# Minibinder substitutions against a PepSY-like domain protein

The target was a putative beta-lactamase-inhibitor-like PepSY-like domain-containing protein.

Target sequence: MKKRCYSICVILWVLITTLSATSPTTFHIALKKIYPHATNVSWSQQGNYYVASFTQNGFEKEVWMNGNAQWVMTNTDLQTTDQLTPNVYNDFTLSPYAMWTATNVNLIEFPKRITLYVITVNLNNSSATKQLFYTLNGRLLQTRDVSYINPTLSPGIFEF

Starting binder sequence: DEDDELEKALLELFRIAYRRIRREEKREGFSESEFDFFARVSLREVFRALFAILGLSEEEFEERFDYYMRRAKEEAEAEEER

All structures and effects on binding described here were computed by a prediction model, not measured in a laboratory.

## Trial 1: F30M + F47L

Binder Phe30 lay in a loop and Phe47 in helix 2. Their contacts were unknown, since the starting design could not be placed reliably on the target.

The variant was predicted to bind far better and became the running best. Met30 packed on target Pro24 and His28, while Leu47 made no consistent contact. Flexible methionine may have fitted between those rings more easily than phenylalanine, though Leu47 could also have helped indirectly.

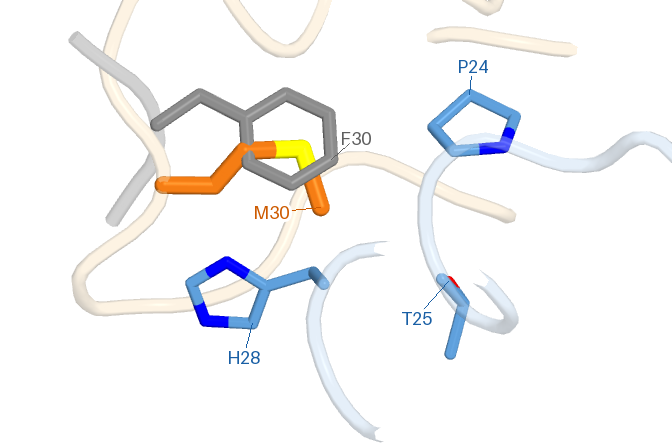
F30M beside target Pro24, Thr25 and His28, with the old side chain gray, the new one orange and target residues blue. Dashes in these pictures mark polar contacts in a single prediction; a bond that most other predictions lack is treated as absent in the text.

## Trial 2: E34I + F38Y

In binder helix 2, Glu34 packed on and hydrogen-bonded to target His28 and Trp43. Phe38 lay against target Thr22, Pro24, Phe27, Trp43 and Tyr50.

The pair was expected to reduce affinity greatly, and no reliable pose remained. Isoleucine has no hydrogen-bonding side chain, and tyrosine's hydroxyl may have crowded a mostly nonpolar site.

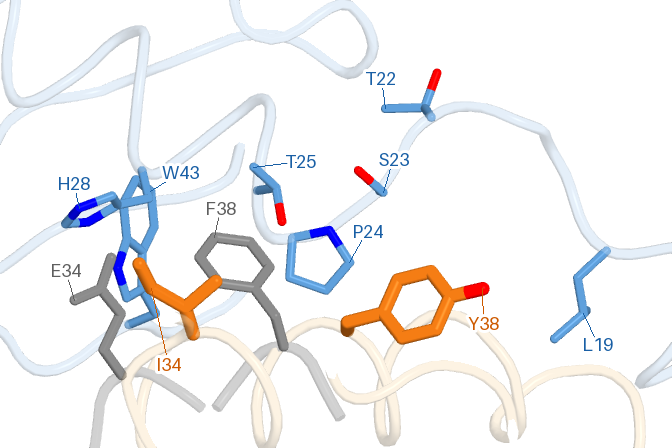
F38Y and E34I near target Thr22, Pro24, His28 and Trp43.

## Trial 3: E25G + V41I + V46I

Glu25, in binder helix 1, packed on target Pro24 and hydrogen-bonded to Thr25. In helix 2, Val41 touched target Thr22 and Tyr50, and Val46 touched Leu15.

This design was predicted to bind better and became the running best. In a shifted pose, Gly25 only grazed target Thr25, Ile41 kept Tyr50, and Ile46 met Trp13 and Ile16. Binder Glu28 gained packing on target Thr25 and Ile29 and a backbone hydrogen bond with His28. Glycine may have allowed this reseating while the larger isoleucines filled nonpolar space.

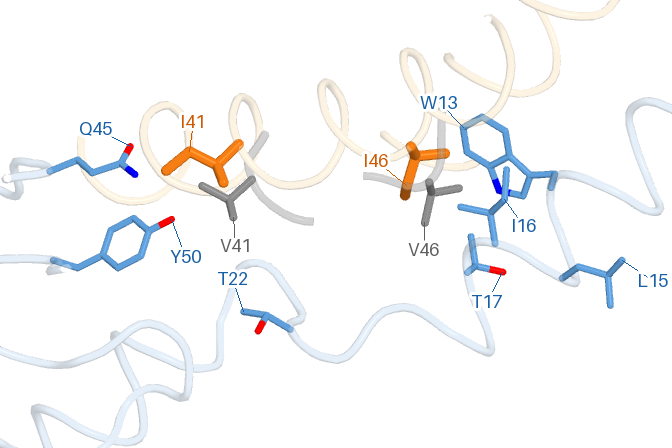
V46I and V41I with target Trp13, Leu15, Ile16, Thr22 and Tyr50.

## Trial 4: I21E + E34D + L50M

Binder Ile21 rested on target Pro24, Glu34 hydrogen-bonded to His28 and Trp43, and Leu50 packed on Leu12, Trp13 and Ile16.

Binding was predicted to be much worse. Glu21 still met target Pro24, now joined by binder Phe35, and Met50 moved to target Ile11. Asp34 touched Trp43 without hydrogen bonding, probably because aspartate is a carbon shorter than glutamate. A charge against proline may have added to the cost.

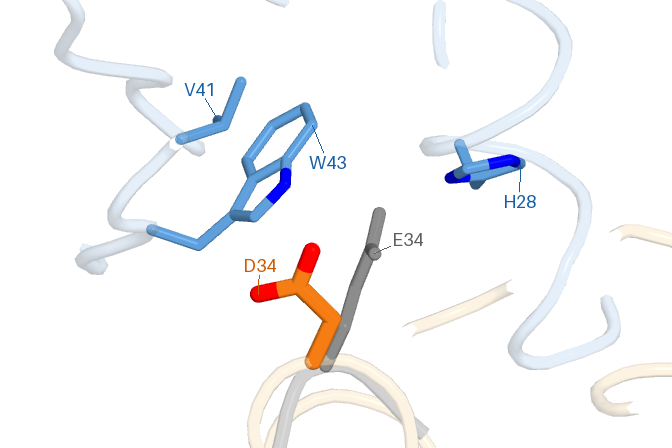
E34D with target His28, Val41 and Trp43.

## Trial 5: E28Q + G29T + I41T

Binder Glu28 contacted target Thr25, His28 and Ile29, loop residue Gly29 brushed His28, and Ile41 packed on Tyr50.

A large reduction in affinity was expected. The pose shifted and binder Ile53 reached target Val10. Gln28 and Thr29 kept their predecessors' contacts, but Thr41 scarcely reached Tyr50. Small, polar threonine likely covered that ring poorly, and replacing glycine may have strained the loop.

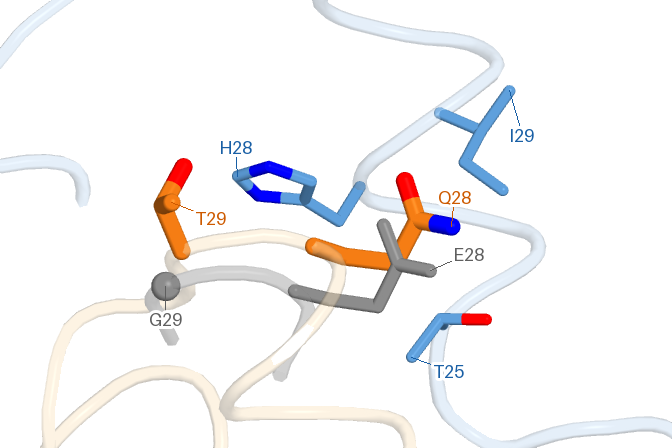
E28Q and G29T beside target Thr25, His28 and Ile29.

## Trial 6: E24H + F38N + I46L

Binder Glu24 grazed target Thr25. Phe38 sat among target Pro24, Phe27, Trp43 and Tyr50, and Ile46 lay on Trp13 and Ile16.

The variant was predicted to bind far worse and could not be placed with confidence. The likeliest cause was Asn38, too small and polar to replace a ring in an aromatic cluster.

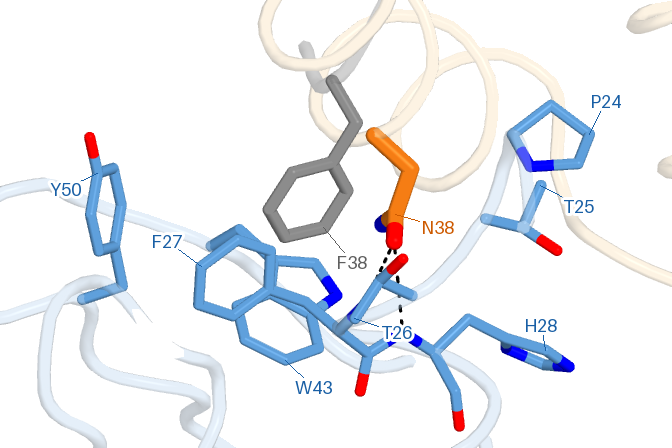
F38N among target Pro24, Phe27, Trp43 and Tyr50.

## Trial 7: E5I + L6F + A9V

Early in binder helix 1, Glu5 packed on target Lys2 and Leu6 on Cys5, while Ala9 lightly touched Tyr6 and Cys9.

Predicted affinity was essentially unchanged, and the running best was retained. The pose moved, leaving Ile5 and Val9 without lasting contacts and Phe6 just touching target Arg4. The original contacts apparently contributed little.

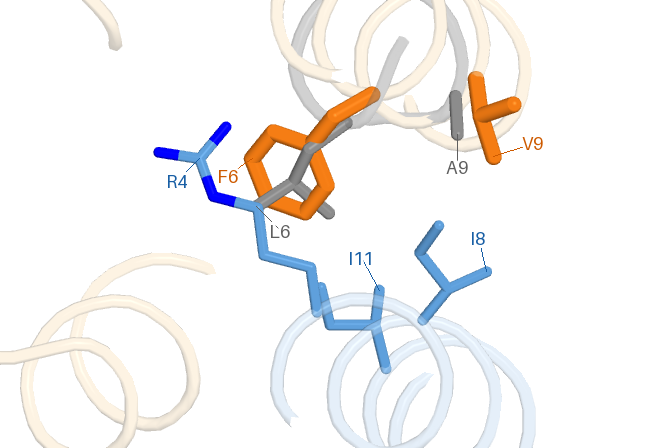
L6F and A9V near target Arg4, Ile8 and Ile11, with the old binder overlaid on the new pose.

## Trial 8: E34D + F38V + A39Q

Binder Glu34 hydrogen-bonded to target His28 and Trp43, Phe38 filled the aromatic cluster, and Ala39 skimmed target Pro24.

These substitutions were expected to reduce affinity sharply, and the model found no dependable pose. Shortening the side chains at both 34 and 38 probably undermined the grip around target Trp43. The part played by Gln39 was unclear.

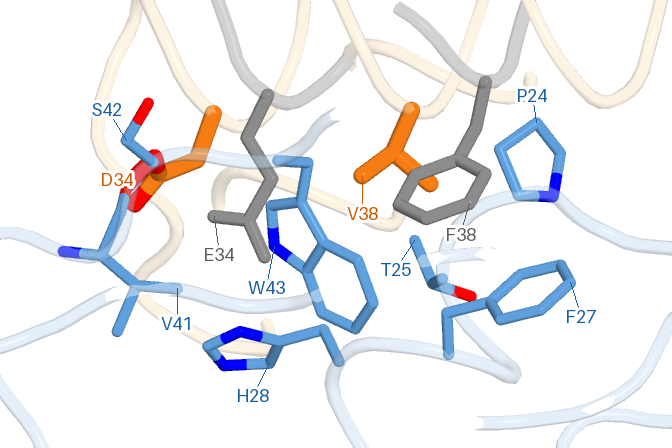
F38V and E34D near target Pro24, Phe27, His28 and Trp43.

## Trial 9: E5R + E34D

Binder Glu5 lay against target Lys2, and Glu34 formed its hydrogen bonds with His28 and Trp43.

The design was predicted to bind far worse. The pose shifted, Arg5 had no stable partner, and Asp34 again touched target Trp43 without hydrogen bonding. Since trial 7 had tolerated losing the Lys2 contact, the shortened acid was the stronger suspect, although the charge reversal may have contributed.

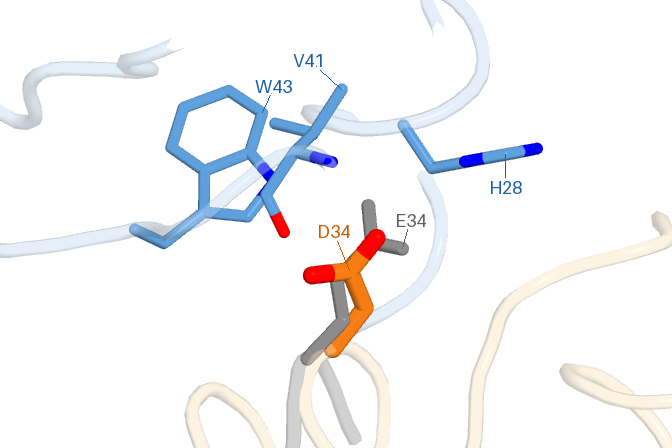
E34D beside target His28, Val41 and Trp43.

## Trial 10: E5K + A39I

Binder Glu5 packed on target Lys2, and Ala39 sat at the edge of Pro24.

The pair was predicted to bind worse. Neither new residue held a contact, and the altered pose brought binder Ile53 onto target Val10. Lys5 may have been repelled by the target's basic N-terminus, or bulkier Ile39 may have disturbed helix 2. The contacts did not settle which.

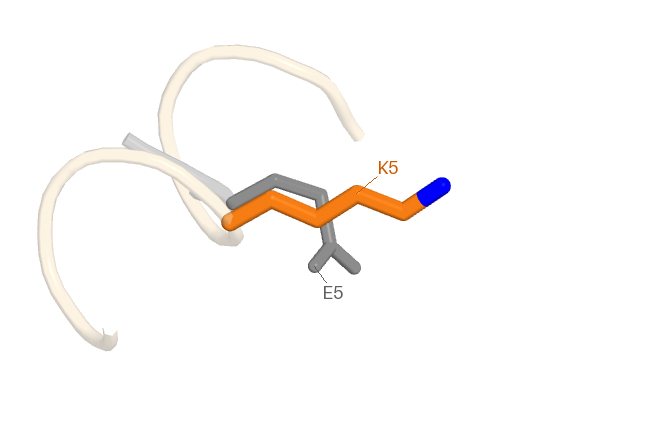
E5K with the old binder overlaid on the new pose and no target residue near enough to draw.

## Trial 11: E24H + I41L

Binder Glu24 made only glancing contact with target Thr25, while Ile41 packed on Tyr50.

Affinity was expected to fall. Yet His24 packed on and hydrogen-bonded to target Thr25, and Leu41 kept Tyr50, so the contacts did not explain the decline. Leucine's different branching may have fitted less well.

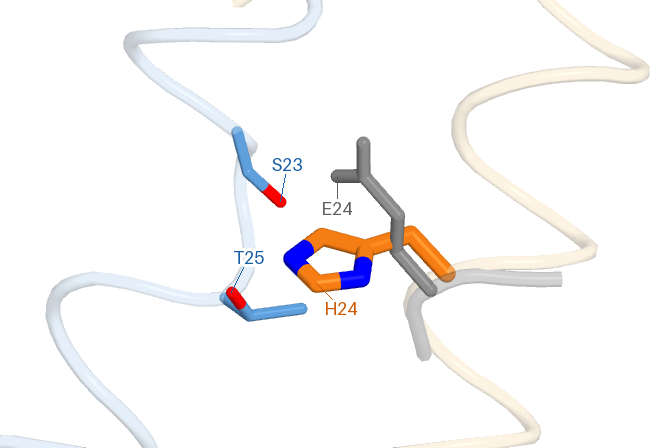
E24H beside target Ser23 and Thr25.

## Trial 12: E24N + F38M + I41M

Binder Glu24 brushed target Thr25, Phe38 contacted Pro24, Phe27, Trp43 and Tyr50, and Ile41 shared Tyr50.

Much worse binding was predicted. In a shifted pose, Asn24 still only grazed target Thr25, Met38 lost Tyr50 while keeping the rest of the cluster, and Met41 touched Phe27 and Tyr50. Hydrophobicity alone seemed insufficient at binder position 38, where a flat, rigid ring probably mattered.

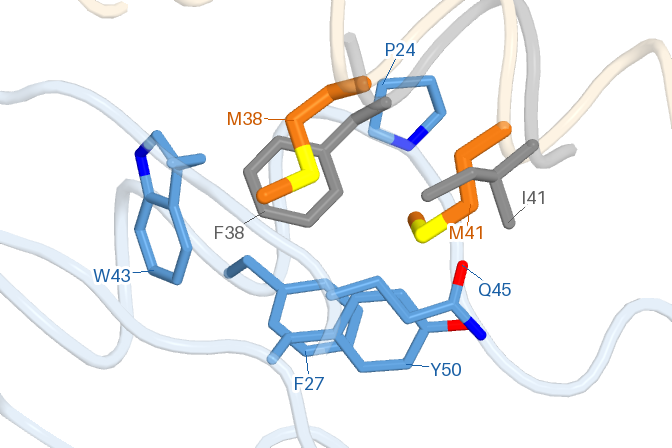
F38M and I41M among target Pro24, Phe27, Trp43 and Tyr50.

## Trial 13: F37G + S42R + L56K

Binder Phe37 packed on target Trp43, Ser44 and Tyr50, and Ser42 lightly touched Thr22, Ser23 and Pro24. Loop residue Leu56 had no regular contact.

The combination was expected to reduce affinity. Gly37 and Lys56 held no contacts, while Arg42 packed on and hydrogen-bonded to target Thr22. As the pose moved, binder Ile41 took over target Trp43 and Ser44, and binder Gly25 gained a backbone hydrogen bond with target Thr25, which binder Met30 no longer touched. Losing the ring and placing glycine within a helix probably outweighed the gains.

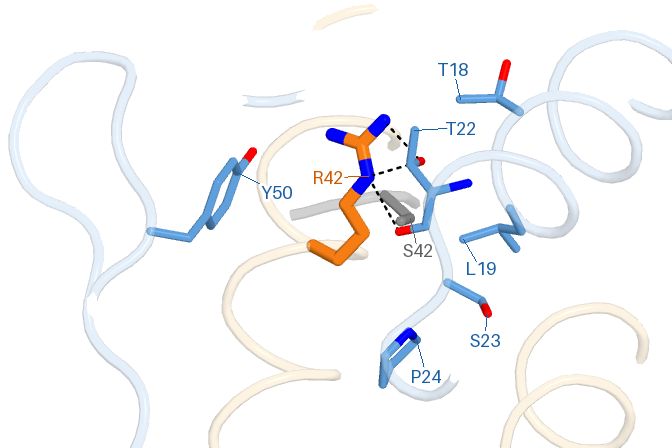
S42R near target Thr22, Ser23 and Pro24.

## Trial 14: M30I + I46M

Binder Met30 lay across target Pro24, Thr25 and His28, and Ile46 packed on Trp13 and Ile16.

This variant was predicted to bind worse. Ile30 kept the same partners, but the pose shifted, taking Met46 to target Leu15 and Leu19 and binder Phe35 to Pro24. Leaving the Trp13 and Ile16 surface was a plausible cause, though a poorer fit of Ile30 remained possible.

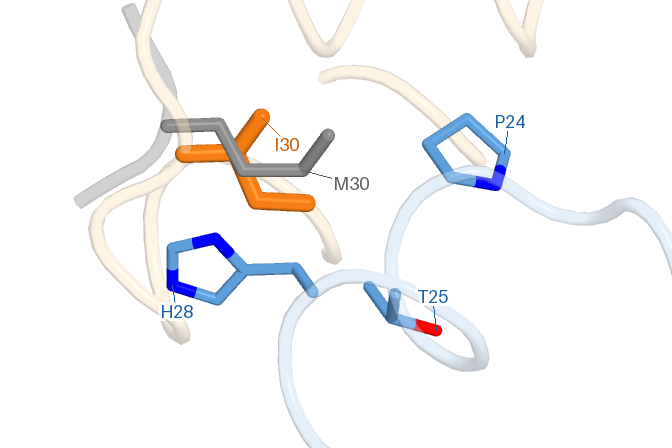
M30I with target Pro24, Thr25 and His28.

## Trial 15: E5P + F38N

Binder Glu5 touched target Lys2, and Phe38 occupied the site formed by Pro24, Phe27, Trp43 and Tyr50.

The substitutions were expected to reduce affinity severely, and no trustworthy pose emerged. As in trial 6, asparagine likely left the aromatic site unfilled. Proline may also have disrupted the start of helix 1.

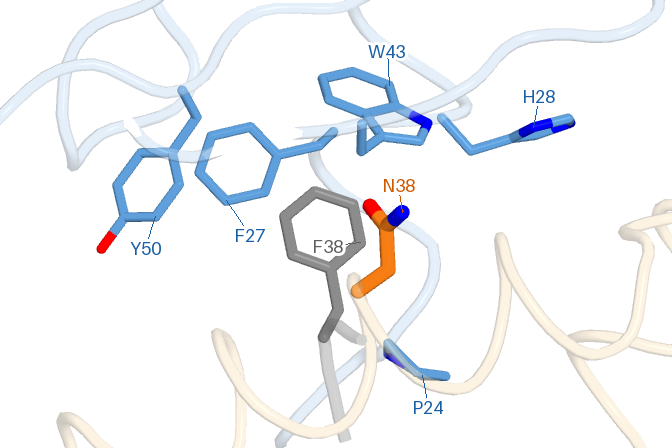
F38N beside target Pro24, Phe27, His28, Trp43 and Tyr50.

## Trial 16: E12A + S42Y

Binder Glu12, in helix 1, had no persistent target contact. Ser42 only just reached target Thr22, Ser23 and Pro24.

The pair was expected to enhance affinity and became the running best. Ala12 stayed clear of the target, while Tyr42 packed on target Thr22 and Pro24. Its ring probably covered loop surface that serine left open, as aromatic rings pack well on proline. Alanine may also have stabilized helix 1.

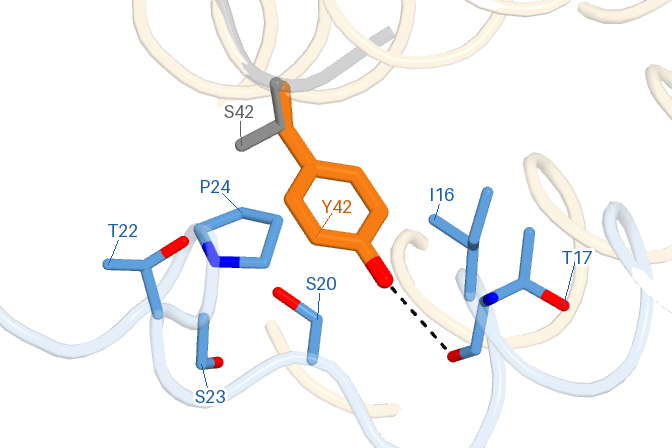
S42Y with target Ser20, Thr22, Ser23 and Pro24.

## Trial 17: F35I + R71V

Neither binder Phe35, in helix 2, nor Arg71, in helix 3, touched the target consistently.

The variant was predicted to bind about as well, so the running best stood. Ile35 and Val71 also lacked steady contacts, which probably explained the tolerance. Binder Glu2, Ala9 and Glu24 gained packing on target Met1, Tyr6 and Thr25, respectively, without evident benefit.

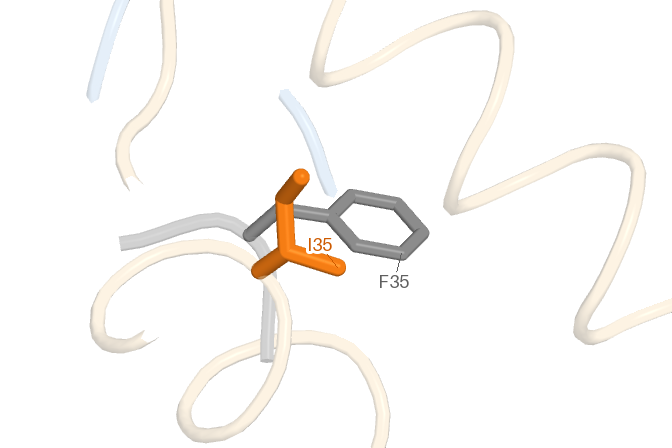
F35I, with no target residue close enough to show.

## The overall best design

The best design came from trial 16 and carried E12A + E25G + F30M + V41I + S42Y + V46I + F47L. It had a confidently modelled interface and was predicted to bind far better than the start.

Final binder sequence: DEDDELEKALLALFRIAYRRIRREGKREGMSESEFDFFARIYLREILRALFAILGLSEEEFEERFDYYMRRAKEEAEAEEER

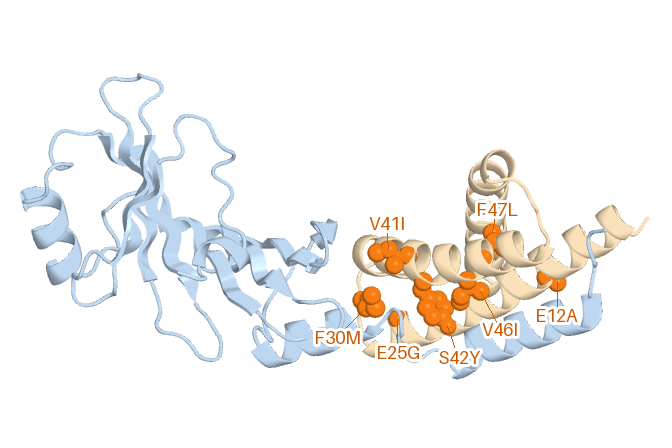
The whole final complex, with the target pale blue, the binder pale orange and side chains that differ from the start as orange spheres.

## What the predictions favored

Binder helix 2 carried the core of the interface. The predictions favored phenylalanine at 38, against target Pro24, Phe27, Trp43 and Tyr50, and glutamate at 34, long enough to hydrogen-bond to target His28 and Trp43. Every variant replacing either was predicted to bind far worse, though no substitution was tested alone.

Around that core, they favored binder Phe37 and Ile41 beside target Tyr50, Tyr42 on target Thr22 and Pro24, and Ile46 on target Trp13, Ile16 and Thr17. Binder Ile21, Glu28 and Met30 covered the target stretch from Pro24 to Ile29, with glycine favored at binder position 25. Nonpolar binder Leu13, Phe14 and Leu50 packed on target Trp13, and binder Asp3 formed a salt bridge with target Arg4, but the value of these contacts was not established.

The predictions argued against shortening the acid at binder position 34, putting polar or non-aromatic side chains at 38, removing the ring at 37, or making 41 polar. Even similar hydrophobic replacements at 41 and 46 appeared only in designs predicted to bind worse than those with isoleucine, suggesting that this target demanded the right shape as well as nonpolar surface.